An aspartate on a short helix, with a tryptophan and small nonpolar residues nearby, gave this site its character: a charged hydrogen-bond acceptor beside a surface suited to hydrophobic packing. The target was a proteobacterial protein containing an AraC/XylS-type helix-turn-helix domain, and the binder was a nanobody. All effects on binding described here were estimated from modeled structures, and none was tested by experiment.

Target sequence: MAWLLQLRLQRARERIAAGWGLADTALSCGFSDQSHLTRMFTRQFGYTPGSWRRATSGQNVARATAF

Starting nanobody: QVQLVESGGGLVQAGDSLRLSCAASGRTLRADITAWFRQAPGKEREFVAAILRFTDYTYYADSVRGRFTISKDNAKNTVNLRMNSLKSEDTAIYYCAAGDDDDDDTAKNAKGYKYWGQGTQVTVSS

A model of the two together, with the target as the first chain:
Amino acid sequence: MAWLLQLRLQRARERIAAGWGLADTALSCGFSDQSHLTRMFTRQFGYTPGSWRRATSGQNVARATAF
Amino acid sequence: QVQLVESGGGLVQAGDSLRLSCAASGRTLRADITAWFRQAPGKEREFVAAILRFTDYTYYADSVRGRFTISKDNAKNTVNLRMNSLKSEDTAIYYCAAGDDDDDDTAKNAKGYKYWGQGTQVTVSS
């Protein structure tokens, strides 16, 4: 149980750094919503998903077409 | 710069179907969510439907749920709105919009969208 949650949170952390939106990340990693992800993520890592996204946003190079 | 271009609008009769397409071109930073809004004469712009970038999770206004379908065509790099069972109250200019905040409260609010197309007219006559 606990190790499964840790794996989901590690995946979420990676996807956010790769440029995924927070609701997209939550749904794709099996969280019920963005609020659920935020609570669990912050408990595990000590920072919010939003702050992590801001800290890693410089790694996302602009690309043609947003879809 | 992101350029959004809507197509597929026109004049149809009640009960007909239409498909709108939204194409994005140029360089873009990111669009976490893409949506359709509409504005009828004398009314405020209202949310119609939205789709998330990666999971393709969708949101719909209650007035269109079950009749309209938002989807992505990755081969053509478009976001489409299939509108079935059209009614006269669906008459409006339909706008494609893209944003970088996919939160549920922001998804249905026009203020959360950074890029907008010029709109395509849909007219449904009875």
């Amino acid at each position: 149980m606990a190790w499964l949650l840790q794996l989901r949170l590690q995946r979420a952390r990676e996807r956010i750094a790769a440029g995924w939106g927070l609701a997209d990340t939550a749904l794709s990693c099996g969280f019920s919503d963005q609020s659920h992800l935020t609570r669990m993520f912050t408990r595990q890592f000590g920072y919010t998903p939003g702050s992590w996204r801001r800290a890693t946003s410089g790694q996302n190079v602009a690309r043609a077409t947003a879809f | 710069q992101v350029q959004l271009v809507e197509s597929g609008g026109g004049l149809v009769q009640a009960g007909d179907s239409l498909r709108l397409s939204c194409a994005a071109s140029g360089r873009t930073l990111r669009a976490d969510i893409t949506a359709w809004f509409r504005q009828a004469p004398g009314k405020e712009r209202e949310f119609v439907a939205a789709i998330l970038r990666f999971t393709d999770y969708t949101y719909y206004a209650d007035s269109v749920r079950g009749r309209f379908t938002i989807s992505k065509d990755n081969a053509k790099n478009t976001v489409n709105l299939r509108m079935n069972s059209l009614k006269s109250e669906d008459t409006a200019i339909y706008y494609c919009a893209a944003g970088d905040d996919d939160d549920d409260d922001t998804a249905k609010n026009a203020k959360g969208y950074k890029y907008w197309g010029q709109g395509t007219q849909v007219t449904v006559s009875s």

Residues are numbered sequentially along each chain, not by an antibody scheme. In the starting model, the binder's CDR2 lay against that aspartate, target D24, while D102 in CDR3 hydrogen-bonded to the backbone of target L22, A23 and D24. Binder D32 formed a salt bridge with target R53, and parts of CDR1 and the framework met the target's C-terminal tail. Each variant was built from and compared with the template, the best design up to that point.

## Variant 1: positions 26 and 57

G26->Y + Y57->V was predicted to be neutral. In CDR1, G26 had only grazed target A64 and T65, and the tyrosine found no lasting partner. In CDR2, valine packed against target L27 as Y57 had, suggesting that this contact did not need an aromatic ring. The template was unchanged.

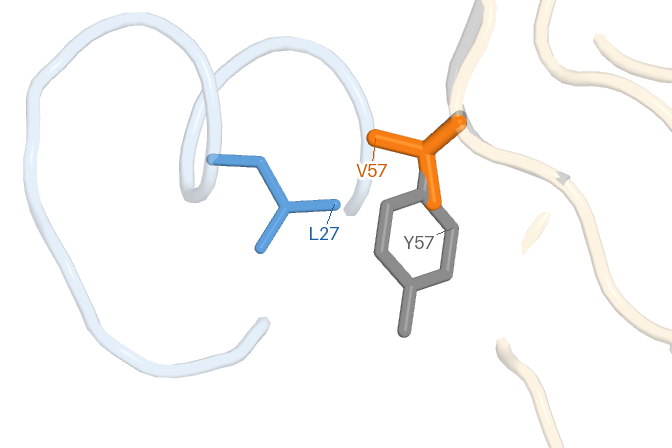
Y57->V beside target L27, with the old side chain in gray, the new one in orange and the target in blue. Dashes in these pictures mark polar contacts in a single prediction; the text follows the consensus of the predictions, so the two can differ.

## Variant 2: positions 52 and 102

With L52->R + D102->L, computed binding went down. Arginine at CDR2 position 52 still lay against target A23 and D24 but formed no salt bridge. Leucine at CDR3 position 102 gave up the hydrogen bonds to the backbone of target L22, A23 and D24, and merely brushed A23 and Q34. A carboxylate suits the exposed amides at the start of a helix, whereas leucine cannot bond to them. That loss was a plausible cause, although the substitutions were not separated.

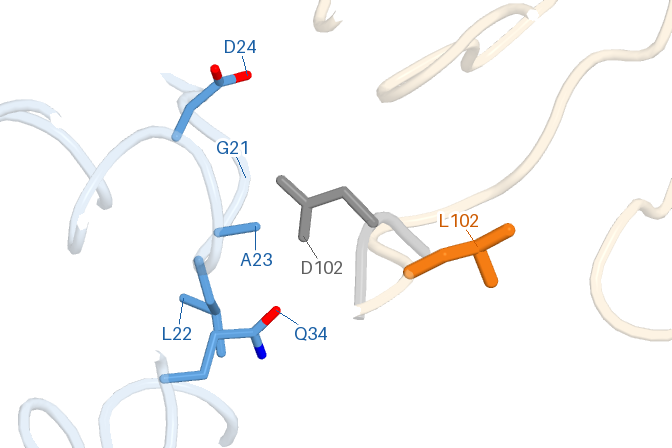
D102->L with target G21, L22, A23, D24 and Q34.

## Variant 3: position 28

T28->V was computed to be favorable. This CDR1 threonine had rested on target R63, A64 and T65 in the tail, whereas valine made no persistent contact. Binder R30 now packed on target A64 and no longer sat close to target R53. Relief of that repulsion between arginines may have helped indirectly. The variant became the template.

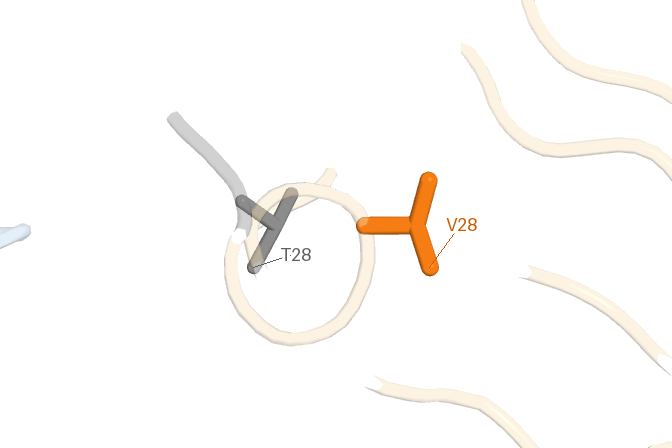
T28->V, with the old binder superimposed on the new pose and no target residue near enough to show.

## Variant 4: position 107

A107->Y was predicted to be deleterious. Neither side chain at this CDR3 position held a contact with the target, yet the pose moved. Binder D102 lost its packing on target G21 and its bond to the L22 backbone, while binder D101 gained a bond to the backbone of target A23. The larger residue may have acted through the shape of the loop. It was not retained.

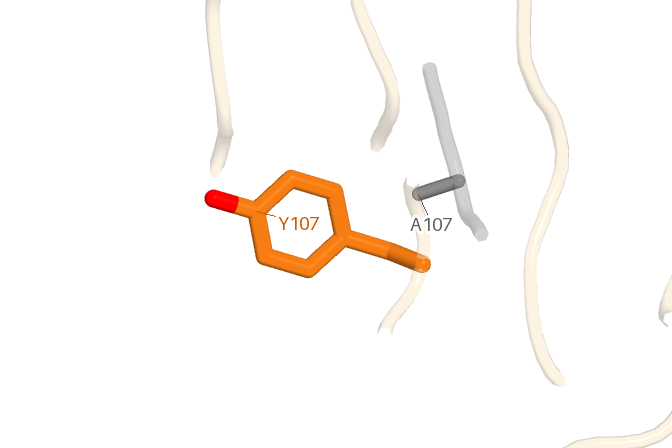
A107->Y, with no target residue close enough to be drawn.

## Variant 5: position 57

Computed binding was essentially unchanged by Y57->N. Asparagine packed on target L27, as tyrosine and valine had. With aromatic, branched and small polar residues all accommodated, this CDR2 position appeared permissive. The template kept Y57.

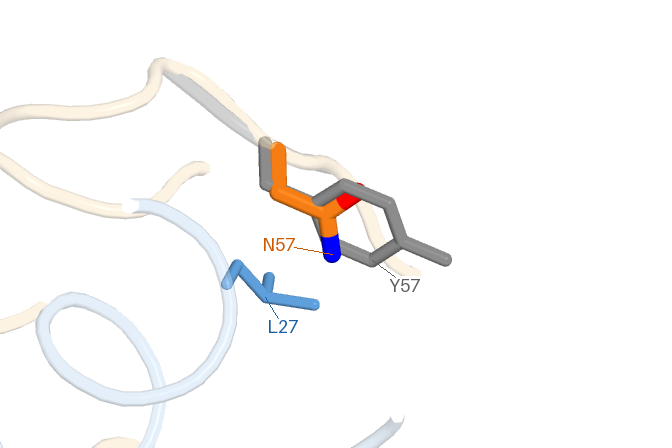
Y57->N next to target L27.

## Variant 6: position 103

D103->Y was computed to be unfavorable. The CDR3 aspartate had packed on target Q34. The tyrosine bonded to Q34 through its backbone and lay against target R54, but the pose shifted, and binder D101 displaced D102 at target G21 and L22. The new contacts apparently did not make up for removing an acid near the target's arginines.

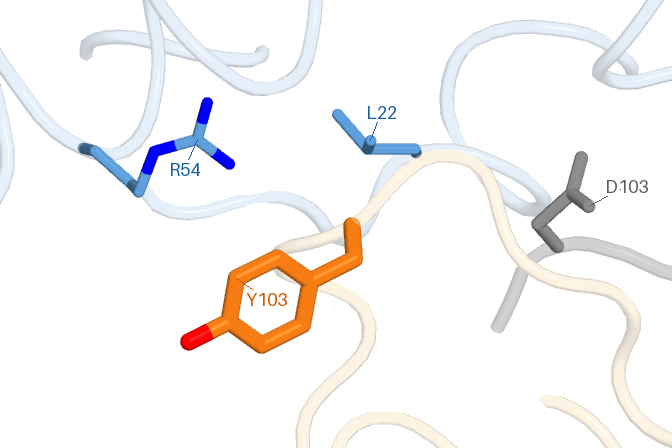
D103->Y with target L22 and R54, the old binder overlaid on the new pose.

## Variant 7: position 103

For D103->A, computed binding went down sharply. Alanine also made a backbone hydrogen bond to target Q34, and binder D101 again took over from D102 at target G21 and L22. Since both a large and a small replacement fared poorly, loss of the carboxylate seemed a likelier explanation than crowding. D103 stayed.

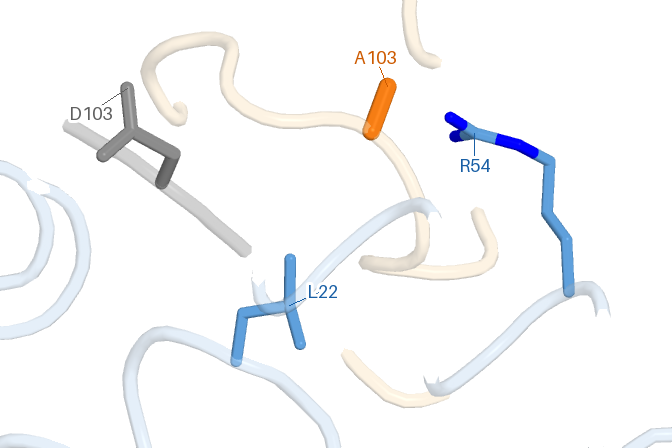
D103->A near target L22 and R54, with the old binder placed on the new pose.

## Variant 8: positions 54 and 106

F54->Y + T106->S was predicted to be strongly deleterious. In the template, F54 of CDR2 packed on target W20 and D24 and bonded to D24 through its backbone, while T106 of CDR3 had no stable contact. The variant could not be placed on the target with confidence. An added hydroxyl might have fitted poorly near W20 and D24, but an effect of the serine on CDR3 could not be excluded.

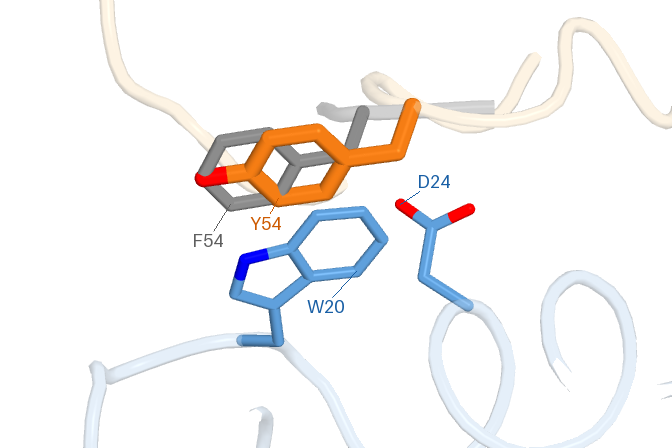
F54->Y alongside target W20 and D24.

## Variant 9: position 52

L52->F was computed to be highly unfavorable. Leucine had packed on target A23 and D24, whereas phenylalanine touched A23 and L27 in a shifted pose. Binder D102 also lost its hold on target G21 and L22. The ring was probably too bulky to sit against the helix as leucine did, and the template stood.

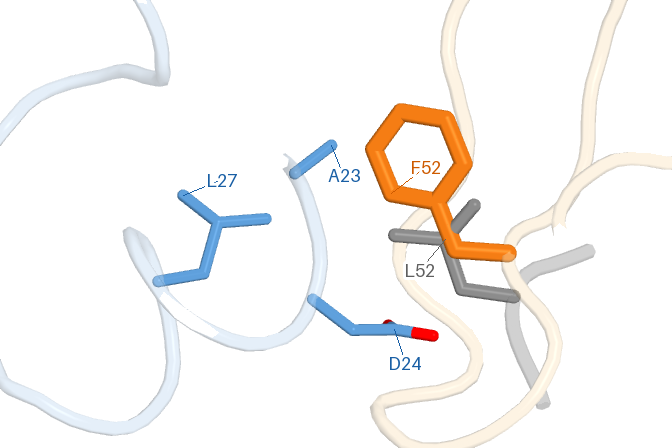
L52->F among target A23, D24 and L27.

## Variant 10: position 55

T55->Q made computed binding go down steeply. This CDR2 threonine had hydrogen-bonded to target D24 through both backbone and side chain, while packing on D24 and S28. With glutamine, no reliable pose emerged. Threonine holds its hydroxyl near the main chain, letting both groups reach the same carboxylate, and the longer, more flexible glutamine presumably could not copy that geometry.

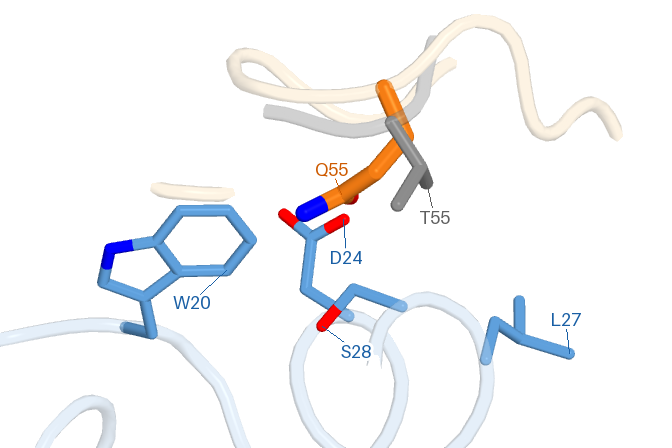
T55->Q superimposed on the earlier design's pose, with target W20, D24, L27 and S28.

## Variant 11: positions 105 and 107

D105->S + A107->Y was predicted to be beneficial. Neither CDR3 position held a contact with the target before or after. Instead, binder D101 replaced D102 in packing on target G21 and bonding to the L22 backbone. Similar exchanges had appeared in unfavorable variants, so this alone did not explain the gain.

Because A107->Y by itself had been deleterious on the same template, D105->S made the difference in the presence of tyrosine, perhaps by easing repulsion within the acidic loop. Serine was never tried alone. Both substitutions entered the new template.

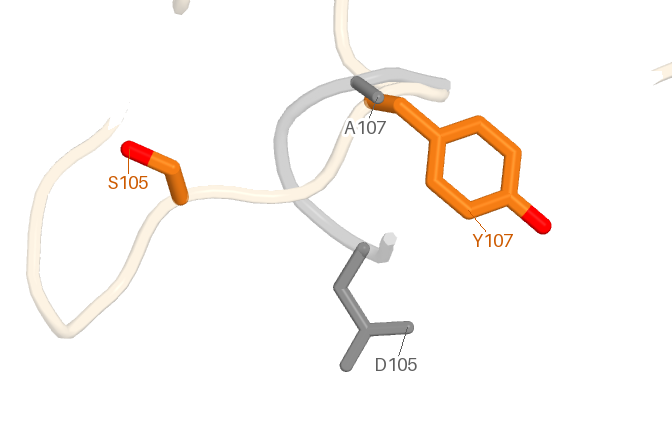
D105->S + A107->Y, with the old binder overlaid on the new pose and no target residue within drawing range.

## Variant 12: positions 32 and 59

D32->E + Y59->S was computed to be very unfavorable. D32 of CDR1 had packed on target G21 and formed a salt bridge with target R53, while Y59 of CDR2 had lightly touched target A23 and L27. The variant's placement was uncertain. Glutamate kept the charge but may have been too long for the space, though loss of the tyrosine could also have mattered.

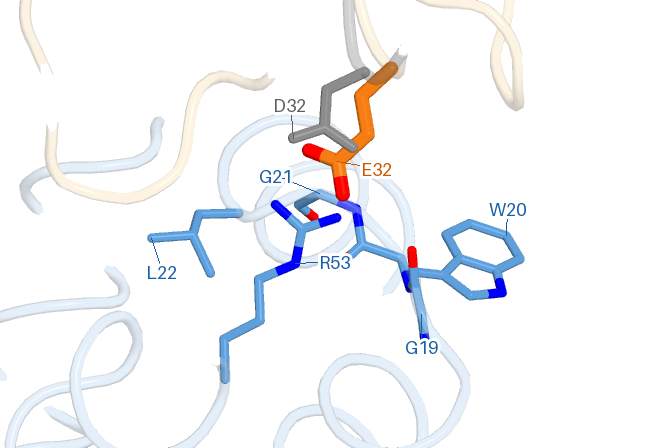
D32->E set on the earlier design's pose, with target G19, W20, G21, L22 and R53.

## Variant 13: positions 52 and 54

L52->M + F54->K was predicted to be severely deleterious. It replaced the CDR2 residues that covered target W20, A23 and D24, and the model gave no trustworthy pose. Lysine might seem a natural partner for D24, but it lacks the broad nonpolar face that phenylalanine offered W20. Its effect could not be separated from that of the more flexible methionine.

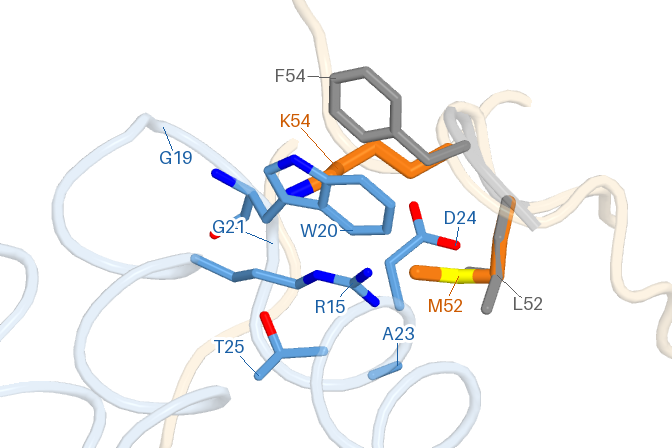
L52->M + F54->K laid over the earlier design's pose, with target residues including W20, A23 and D24.

## Variant 14: positions 52 and 54

Computed binding went down markedly with L52->V + F54->M. Methionine preserved the packing on target W20 and D24 and the backbone bond, but the shorter valine reached only D24 and lost A23. Binder D101 also lost its packing on target G21 and its salt bridge with target R53. Keeping both positions hydrophobic was not enough, which suggested that shape mattered too.

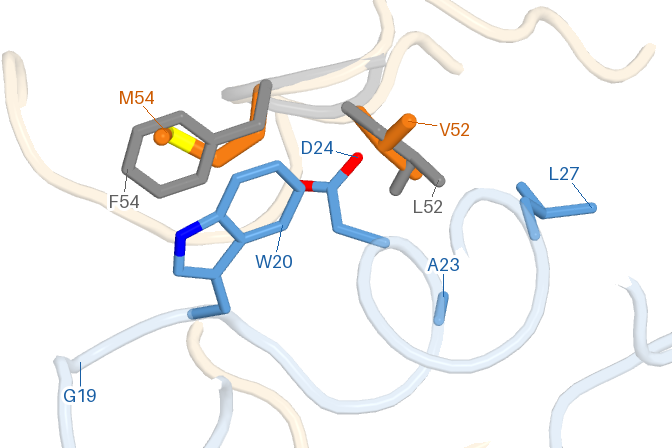
L52->V + F54->M with target G19, W20, A23, D24 and L27.

## Variant 15: position 52

L52->F, now made in the template carrying S105 and Y107, was again computed to be highly unfavorable. Phenylalanine kept the contacts with target A23 and D24 and added L27, so lost contacts did not account for the result. As before, a poor steric fit was a reasonable inference.

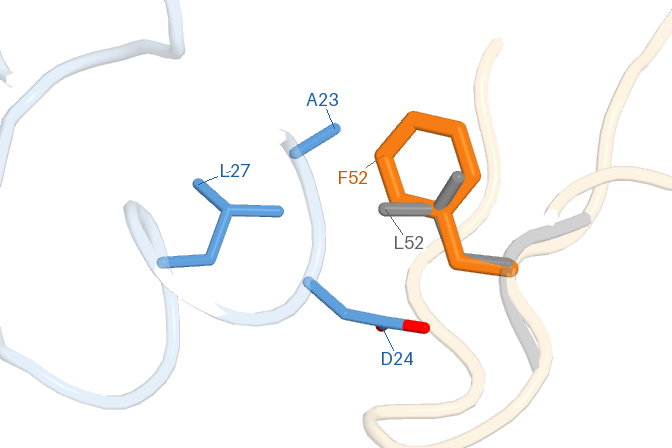
L52->F beside target A23, D24 and L27.

## Variant 16: positions 54 and 103

F54->I + D103->L was predicted to be strongly deleterious. Isoleucine retained the contacts of F54 with target W20 and D24. In this template, D103 had packed on and hydrogen-bonded to target T48 and also bonded to the G50 backbone, whereas leucine made no lasting contact. The pose shifted, and binder D102 lost its bond to target Q34 and its salt bridge with target R54. This agreed with the earlier substitutions at 103, although isoleucine may have contributed.

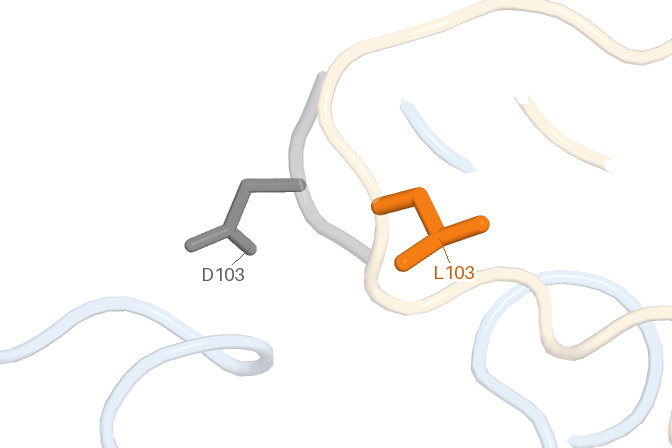
D103->L, with the old binder superimposed on the new pose and no target residue close enough to appear.

## The final design

The best design was variant 11, carrying T28->V + D105->S + A107->Y. Its predicted binding was far better than that of the starting nanobody, and its interface was modeled with confidence. None of the substituted residues held a steady contact with the target, so their effects were probably indirect.

Final nanobody: QVQLVESGGGLVQAGDSLRLSCAASGRVLRADITAWFRQAPGKEREFVAAILRFTDYTYYADSVRGRFTISKDNAKNTVNLRMNSLKSEDTAIYYCAAGDDDDDSTYKNAKGYKYWGQGTQVTVSS

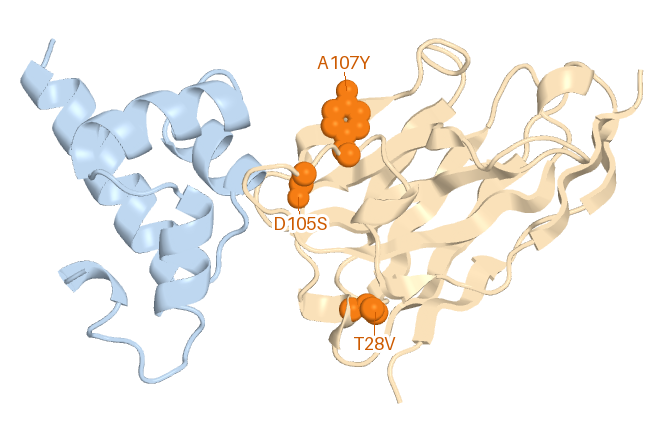
The final complex, with the target in pale blue, the binder in pale orange and side chains that differ from the start as orange spheres.

## What the predictions favored

The predictions favored a closely fitted CDR2 against the helix bearing target D24. The backbones of binder R53, F54 and T55 bonded to that aspartate, and the short hydroxyl side chain of T55 reinforced them. Position 52 favored leucine over target A23 and D24. Phenylalanine at 54 covered target W20, and every variant replacing it fared poorly, though it was never changed alone. Position 57, against target L27, tolerated varied side chains.

Elsewhere, the models favored short acidic residues facing arginines and backbone groups. Binder D32 and D101 paired with target R53, and D101 also bonded to the L22 and A23 backbone. Binder D102 paired with target R54, and D103 engaged target T48 and G50.

The changes to avoid, on these predictions, were an aromatic ring at 52, a long polar side chain at 55 and loss of the acid at 103. Changes at 32, 54 and 102 also called for caution, on less direct evidence. The computed gains came from loop positions outside the final contact surface, where the value of a substitution could depend on its neighbors.